Changing a nanobody's interface with a KTSC domain

The target was a KTSC domain-containing protein from Flavobacteriales, and the sequence used may be just one domain of it. The site lay mostly across its beta strands, taking in neighbouring loops and a little helix. The binder was a nanobody of 113 residues, and numbering here runs sequentially along each chain, with no antibody scheme. All structures and effects on binding were computed, and none was measured.

Target sequence: MNKEKFISKIQSGQACHYIYDENEQNENTGIVKVWLYNDEIILTWEECPKGLQYDESSYSKDEVHNFSSFEELDNFFNDNSIFYINFKS

Starting nanobody: QVQLVESGGGLVQPGRSLRLSCAASGYTLSLHPSAWYRQAPGKQRELVASIADRRYIKYADSVKGRFTISRDNGKNTVYLQMNSLKPEDTAVYYCNVNGNEYWGQGTQVTVSS

Here is the predicted structure of the unmutated complex.
């Protein structure tokens, strides 16, 4: 989705997510989730072997990030090559 | 089609336990926040518990320490474990997903001696 739609979704109390595969040969999958909690923007970023998404002990990446503004979130996206166009709600 | 089906309600004595389940189809629960709401006759619907992620769980003060929300992503199901039930817990309990977007039909819980 575009940035404006992304922000509108989060502000309305919905979550947005981005699911990706690192590559077919490595068989890892990742998910970035974003939502609003107690006026903070929460981002979780998880990676695991494909098919093991429901086994948290398999996670090779398991991060939580908090932001006080969409500007801070935007900076995080830029620093990590995360793009709004890849998000769904 | 998205469907949320609550189950596990019933009539129980005070101090007993019940476990509510909300099974989802056509929707992946782990992608979005899930919640349990309740509504007693003549009262407004109130938040009981919510889970956005295993680390982001919220409870109403009236149920804190007695109720536990959990989610089984493999079964695409969210649960509400209700311990030490009191008559004031009597209500219809509703499953909710992704803010106010999707609602279940509700399940009746009655706590009476």

In the starting model, the binder's CDR1 lay against target Ala15, His17 and Lys33. CDR2 covered target Trp35, Tyr37, Ile42 and Val64 and reached the acidic Glu46, Glu56 and Asp62, while CDR3 met the loop around target Gln14. Each mutant was made from, and compared with, the best design so far, which I call the reference.

The first mutant had arginine in place of Tyr56 in CDR2, and my read is a probable loss in affinity. The tyrosine had rested against target Trp35, Tyr37, Ile42 and Val64, a largely nonpolar patch well suited to an aromatic ring. With arginine the binder had no reliable placement, so I can only infer that a flexible, charged side chain was a poor substitute. Tyr56 stayed.

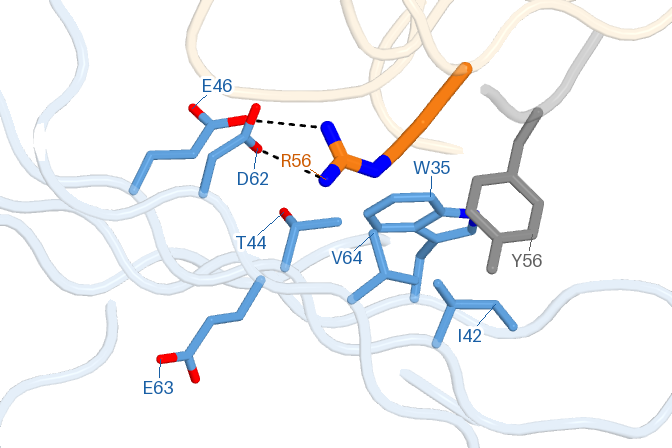
Arginine in place of Tyr56 near target Trp35, Ile42 and Val64, with the old side chain gray, the new one orange and target residues blue, as in all the close-ups. These views use one predicted model apiece and draw its polar contacts as dashes; the description keeps to bonds found in a majority of the models.

Asparagine in place of Lys58, also in CDR2, was evaluated next, and the predicted effect was neutral. The lysine had hydrogen bonded to target Asn38, whereas the shorter asparagine lay against target Tyr37 and hydrogen bonded there. One polar contact apparently made up for the other, and the reference kept its lysine.

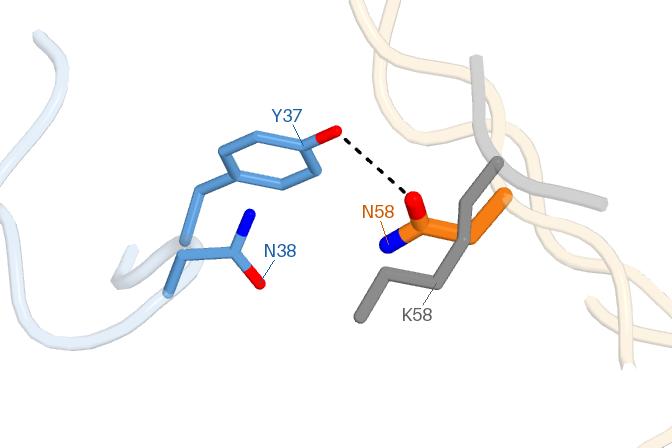
Asparagine in place of Lys58, with target Tyr37 and Asn38.

With phenylalanine in place of Leu31 in CDR1, predicted binding held. Leucine had contacted target His17, and the larger ring kept that contact while extending to target Ile19 and Ile31. That looked like a sensible hydrophobic match, but the added contact brought no clear benefit and the change was not kept.

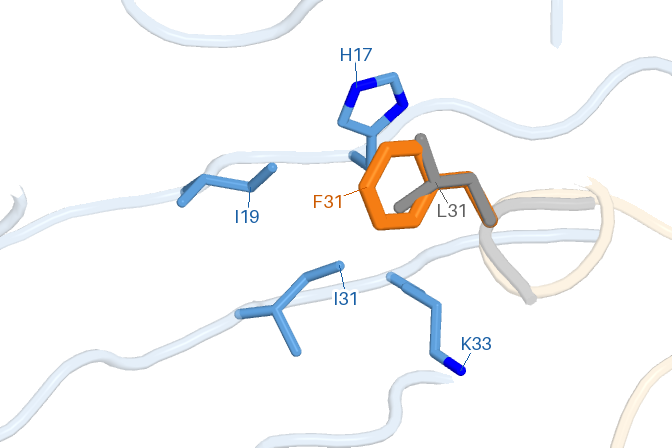
Phenylalanine in place of Leu31, with target His17, Ile19, Ile31 and Lys33.

Another mutant put asparagine in place of Tyr56, and computed affinity decreased relative to the reference. Again the model could not place the binder with confidence. Asparagine is uncharged, so added charge could not be the whole problem at this position. More likely, a small polar amide could not cover the patch around target Trp35 as the ring had, and tyrosine remained.

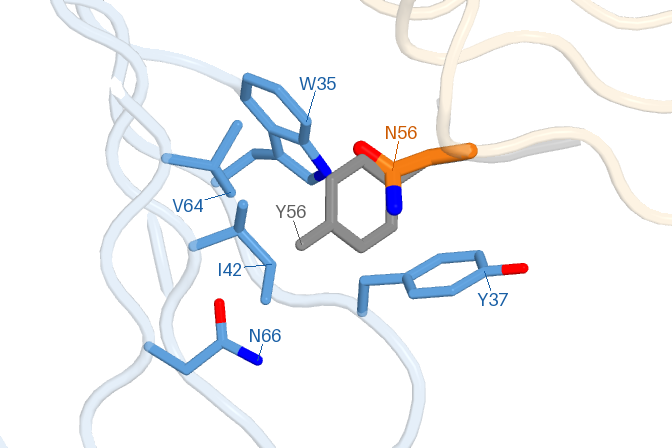
Asparagine in place of Tyr56, with target Trp35, Tyr37, Ile42 and Val64.

The way I see it, aspartate in place of Glu101 in CDR3 was a non-event for predicted binding. Glutamate had only grazed target Gln14, and aspartate formed a hydrogen bond to it. Such a bond at the rim of an interface competes with water, which may be why it added so little. The reference was unchanged.

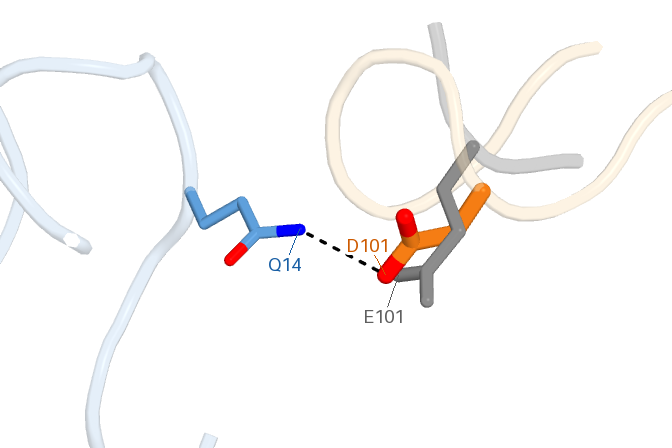
Aspartate in place of Glu101, with target Gln14.

When the binder was given lysine in place of Gly99 in CDR3, its expected affinity held steady. Glycine had just brushed target Gly13, and lysine settled against that residue. There was evidently room for a side chain, but the lysine found no acidic partner and was not carried forward.

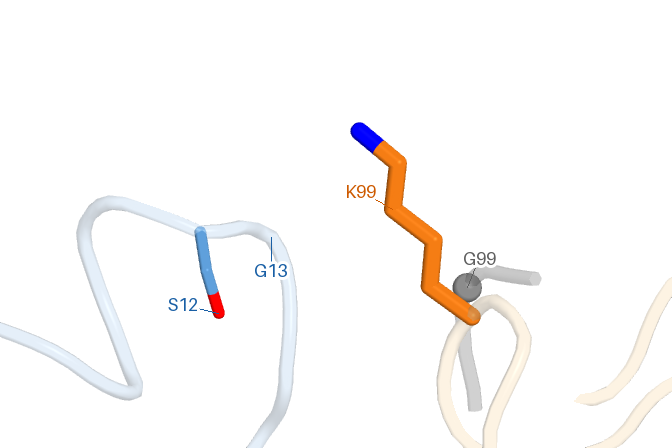
Lysine in place of Gly99, with target Ser12 and Gly13.

My read on aspartate in place of Asn100, next along CDR3, is that it probably made no real difference. Neither residue kept up any contact with the target, so the new negative charge had little to act on. Asn100 stayed.

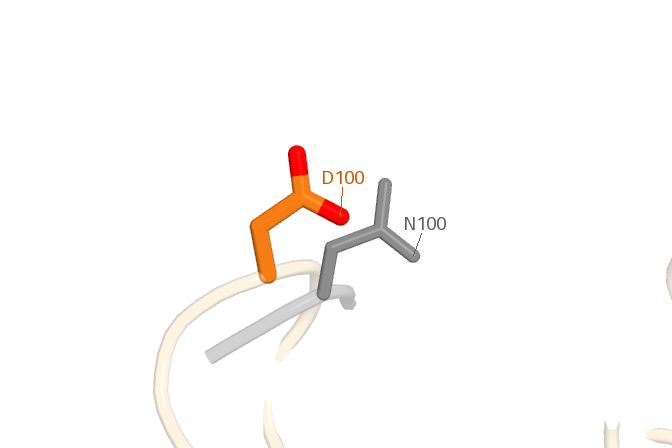
Aspartate in place of Asn100, with no target residue close enough to be drawn.

For lysine in place of Tyr56, the computed call was unfavorable. As with arginine and asparagine, no dependable bound arrangement emerged. All of these replacements removed the ring that lay on target Trp35, Tyr37, Ile42 and Val64, so I took that packing to be an anchor for the interface. The reference kept it.

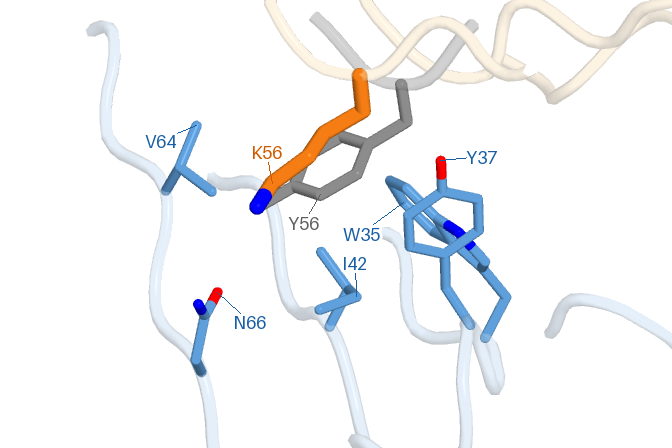
Lysine in place of Tyr56, with target Trp35, Tyr37, Ile42 and Val64.

Modelled binding held with serine in place of Arg55 in CDR2. Arginine had formed salt bridges with target Glu46 and Asp62 and leaned on target Val64, while serine made no lasting contact. Elsewhere, binder Arg54 lost its salt bridge to target Glu56, and framework Asn73 came away from target Tyr54. In return, binder Pro33 met target Trp35, and binder Asp53 paired with target Lys33. This rearrangement may have offset the losses, but Arg55 was retained.

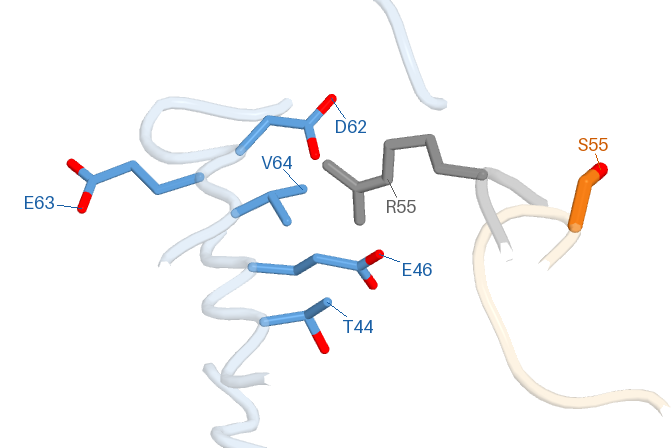
Serine in place of Arg55, with target Glu46, Asp62 and Val64.

The mutant with histidine in place of Asn98 in CDR3 matched the reference in predicted affinity. Asparagine had lain against target Gln14 and hydrogen bonded to the backbone of target Ala15. Histidine kept only the Gln14 contact, which suggested that the hydrogen bond was dispensable. The change was not adopted.

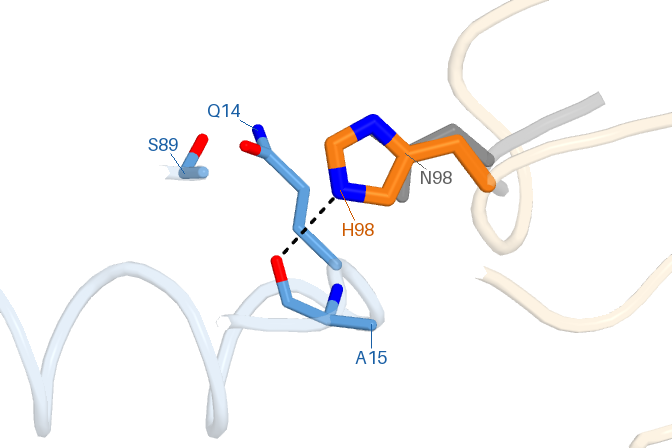
Histidine in place of Asn98, with target Gln14, Ala15 and Ser89.

As I see it, alanine in place of His32 in CDR1 was a large predicted gain for binding. Histidine had pressed against target Ala15, His17 and Ser89, whereas alanine hardly reached Ala15. Meanwhile the binder's neighbouring Pro33 came to rest on target Trp35. My inference is that the bulky, polar histidine fitted poorly despite its contacts, and that trimming it let the loop sit better. The proline contact alone may not explain the gain, since it had also appeared with serine at position 55. This mutant became the reference.

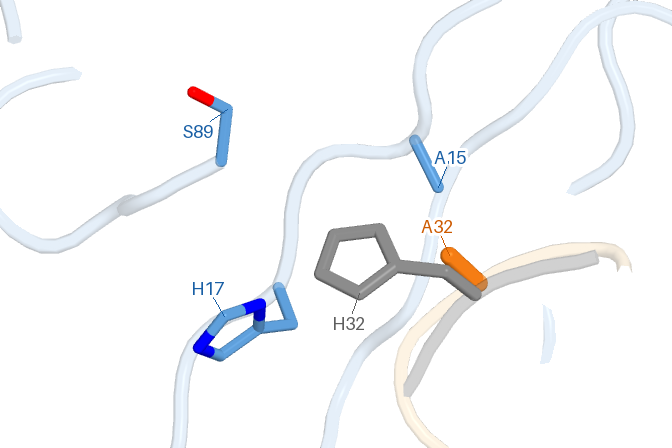
Alanine in place of His32, with target Ala15, His17 and Ser89.

With Ala32 now present, the binder received aspartate in place of Gly99, and its computed affinity fell. Aspartate sat against target Gly13, as lysine had, but binder Pro33 lost its contact with target Trp35 and binder Lys58 its hydrogen bond to target Asn38. Lysine had been tolerated, though on the earlier reference, so bulk alone was an unlikely cause. The carboxylate may have nudged the binder out of position. Glycine stayed.

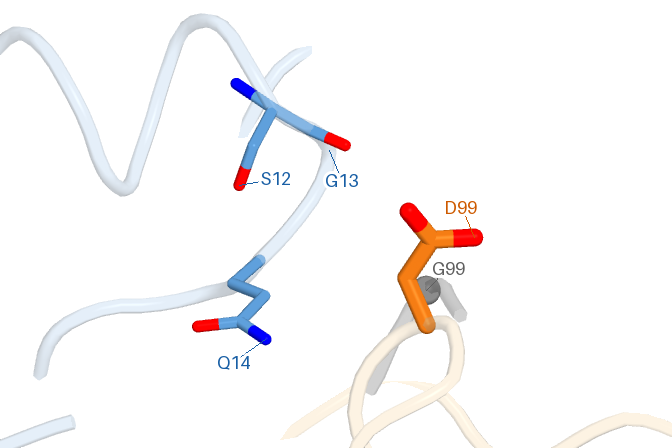
Aspartate in place of Gly99, with target Ser12, Gly13 and Gln14.

I read asparagine in place of Arg54 in CDR2 as probably no real difference in affinity. Arginine had lain along target Glu56 and formed salt bridges with it and target Asp62. Asparagine had no persistent contact, although the backbone of binder Ile57 gained a hydrogen bond to target Tyr37. Exposed salt bridges often contribute less than their appearance suggests, and that may have applied here. The reference stood.

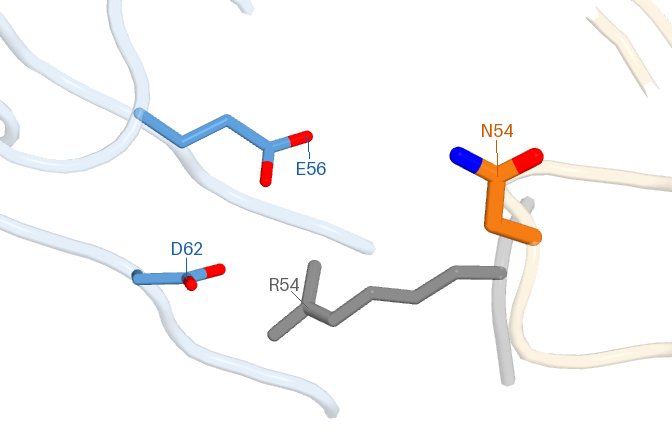
Asparagine in place of Arg54, with target Glu56 and Asp62.

Leucine in place of Ile57 in CDR2 was assessed, and the prediction was neutral. Isoleucine had only skimmed target Tyr37, while leucine hydrogen bonded to it through the backbone. That bond needs no particular side chain, and it had brought no clear gain in the previous mutant either. Ile57 remained.

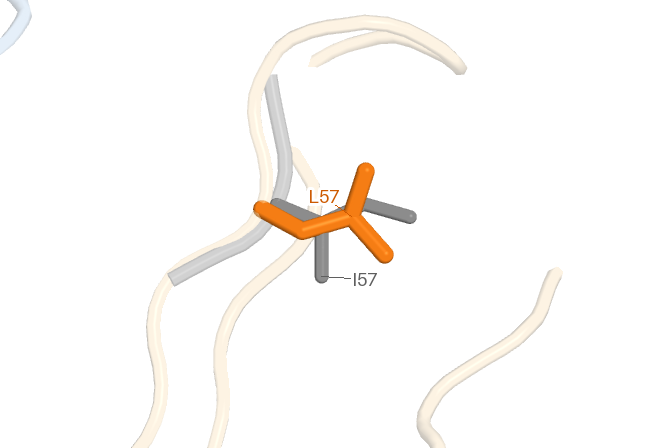
Leucine in place of Ile57, with no target residue close enough to be drawn.

With phenylalanine in place of Ser30 in CDR1, predicted binding improved greatly. Serine had offered only a backbone hydrogen bond to target Lys33. Phenylalanine preserved that bond and laid its ring against target Ile31 and Tyr54, presumably burying nonpolar surface that serine had left uncovered. This mutant, carrying both Phe30 and Ala32, became the reference.

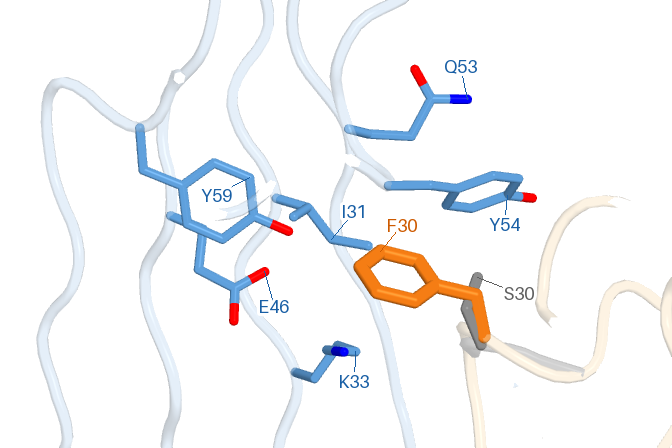
Phenylalanine in place of Ser30, with target Ile31, Lys33 and Tyr54.

The next mutant had proline in place of Glu101, and modelled affinity decreased relative to the reference. Glutamate's slight contact with target Gln14 disappeared, which seemed too little to explain the result. Since aspartate had been tolerated, proline's constraint on the CDR3 backbone was a plausible cause. The change was dropped.

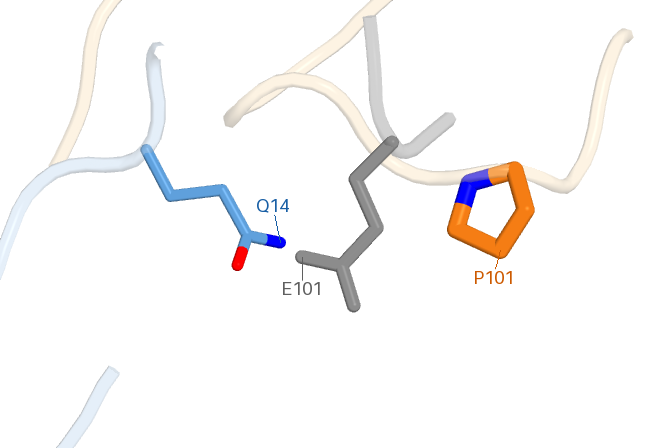
Proline in place of Glu101, with target Gln14.

To my eye, glutamate in place of Phe30 was a large loss for predicted binding. The backbone hydrogen bond to target Lys33 survived, but the packing against target Ile31 and Tyr54 was gone, and the new carboxylate sat near target Glu46. Lost hydrophobic contact and repulsion between like charges probably both contributed. Phe30 stayed.

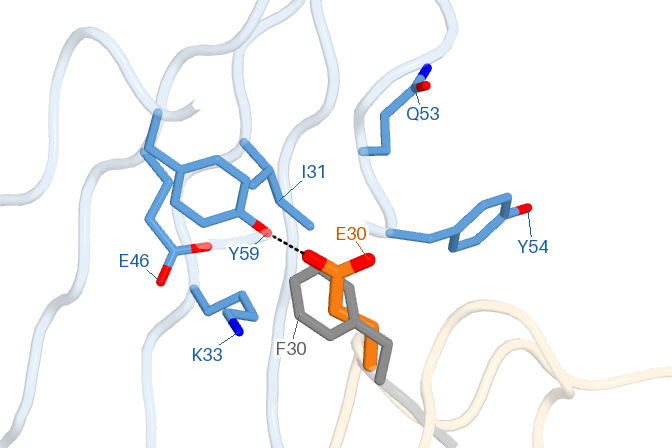
Glutamate in place of Phe30, with target Ile31, Lys33, Glu46 and Tyr54.

The binder was then given methionine in place of Phe30, and its expected affinity fell, though less steeply than with glutamate. Methionine kept the bond to target Lys33 and lay against target Gln53 and Tyr54, but missed target Ile31. Being hydrophobic was apparently not enough to match a broad ring spanning Ile31 and Tyr54, and phenylalanine was retained.

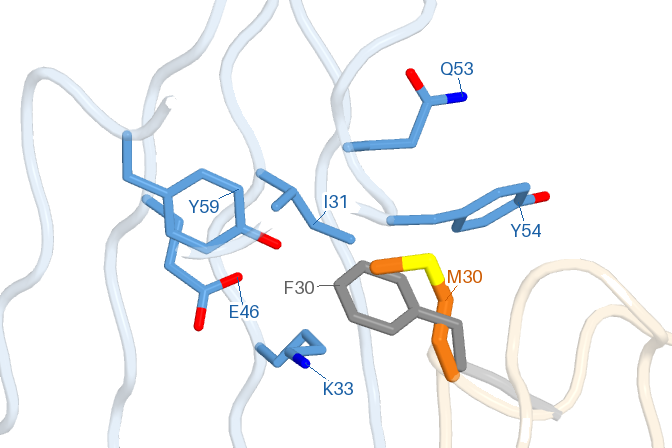
Methionine in place of Phe30, with target Ile31, Gln53 and Tyr54.

My read on threonine in place of Arg55 is a probable large loss in affinity. Threonine touched and hydrogen bonded to target Asp62, but the arginine's salt bridges and its contact with target Val64 were gone. The binder also shifted, with its Phe30 leaving target Tyr54 and its Tyr56 and Lys58 leaving target Tyr37. New contacts from binder Leu47, Ala52 and Asp53, to target Tyr37, Lys33 and Thr44 respectively, did not compensate. Serine had been tolerated here on the starting design, so lost salt bridges were not a sufficient explanation. The disturbed aromatic packing may have mattered more, though I could not separate the effect of threonine from that of the newer background. Arg55 stayed.

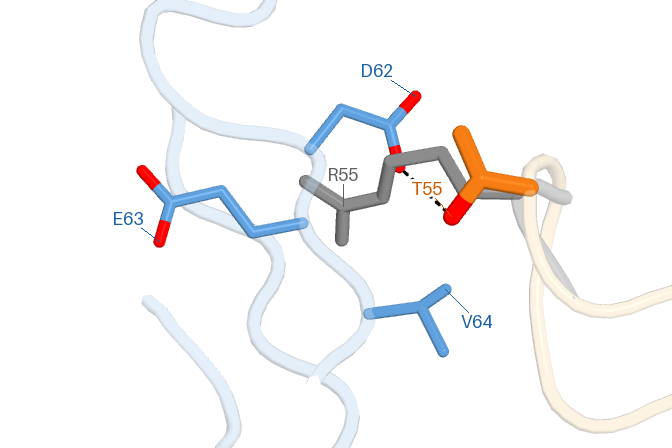
Threonine in place of Arg55, with the old binder laid onto the new pose and target Asp62, Glu63 and Val64 drawn.

The best design overall had phenylalanine in place of Ser30 and alanine in place of His32. It was predicted to bind far better than the starting nanobody, and its interface was modelled with confidence.

Final nanobody: QVQLVESGGGLVQPGRSLRLSCAASGYTLFLAPSAWYRQAPGKQRELVASIADRRYIKYADSVKGRFTISRDNGKNTVYLQMNSLKPEDTAVYYCNVNGNEYWGQGTQVTVSS

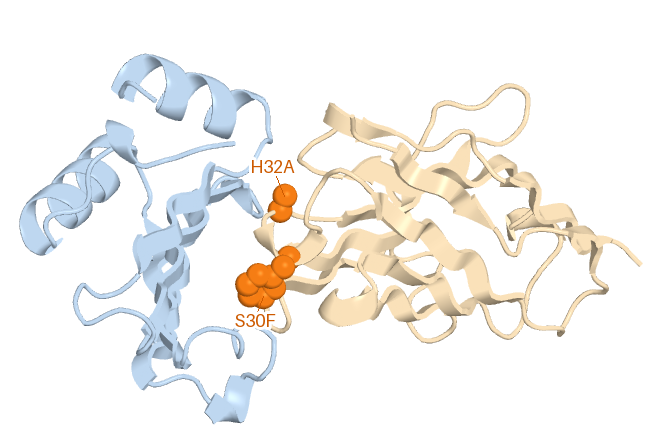
The whole final complex, with the target pale blue, the binder pale orange and the side chains that differ from the start shown as orange spheres.

For this target, the predictions favored aromatic rings at binder positions 30 and 56, with phenylalanine across target Ile31 and Tyr54 and tyrosine on the patch of target Trp35, Tyr37, Ile42 and Val64. They favored a small residue at binder position 32, with Pro33 resting on target Trp35. Arginine was the safest choice at binder position 55, facing target Glu46 and Asp62, while binder positions 31, 54, 57, 58, 98 and 100 accepted the changes tried without predicted benefit. The changes to avoid in the binder were charged or small polar replacements for Tyr56, threonine at 55, aspartate at 99, proline at 101, and methionine or especially glutamate at 30.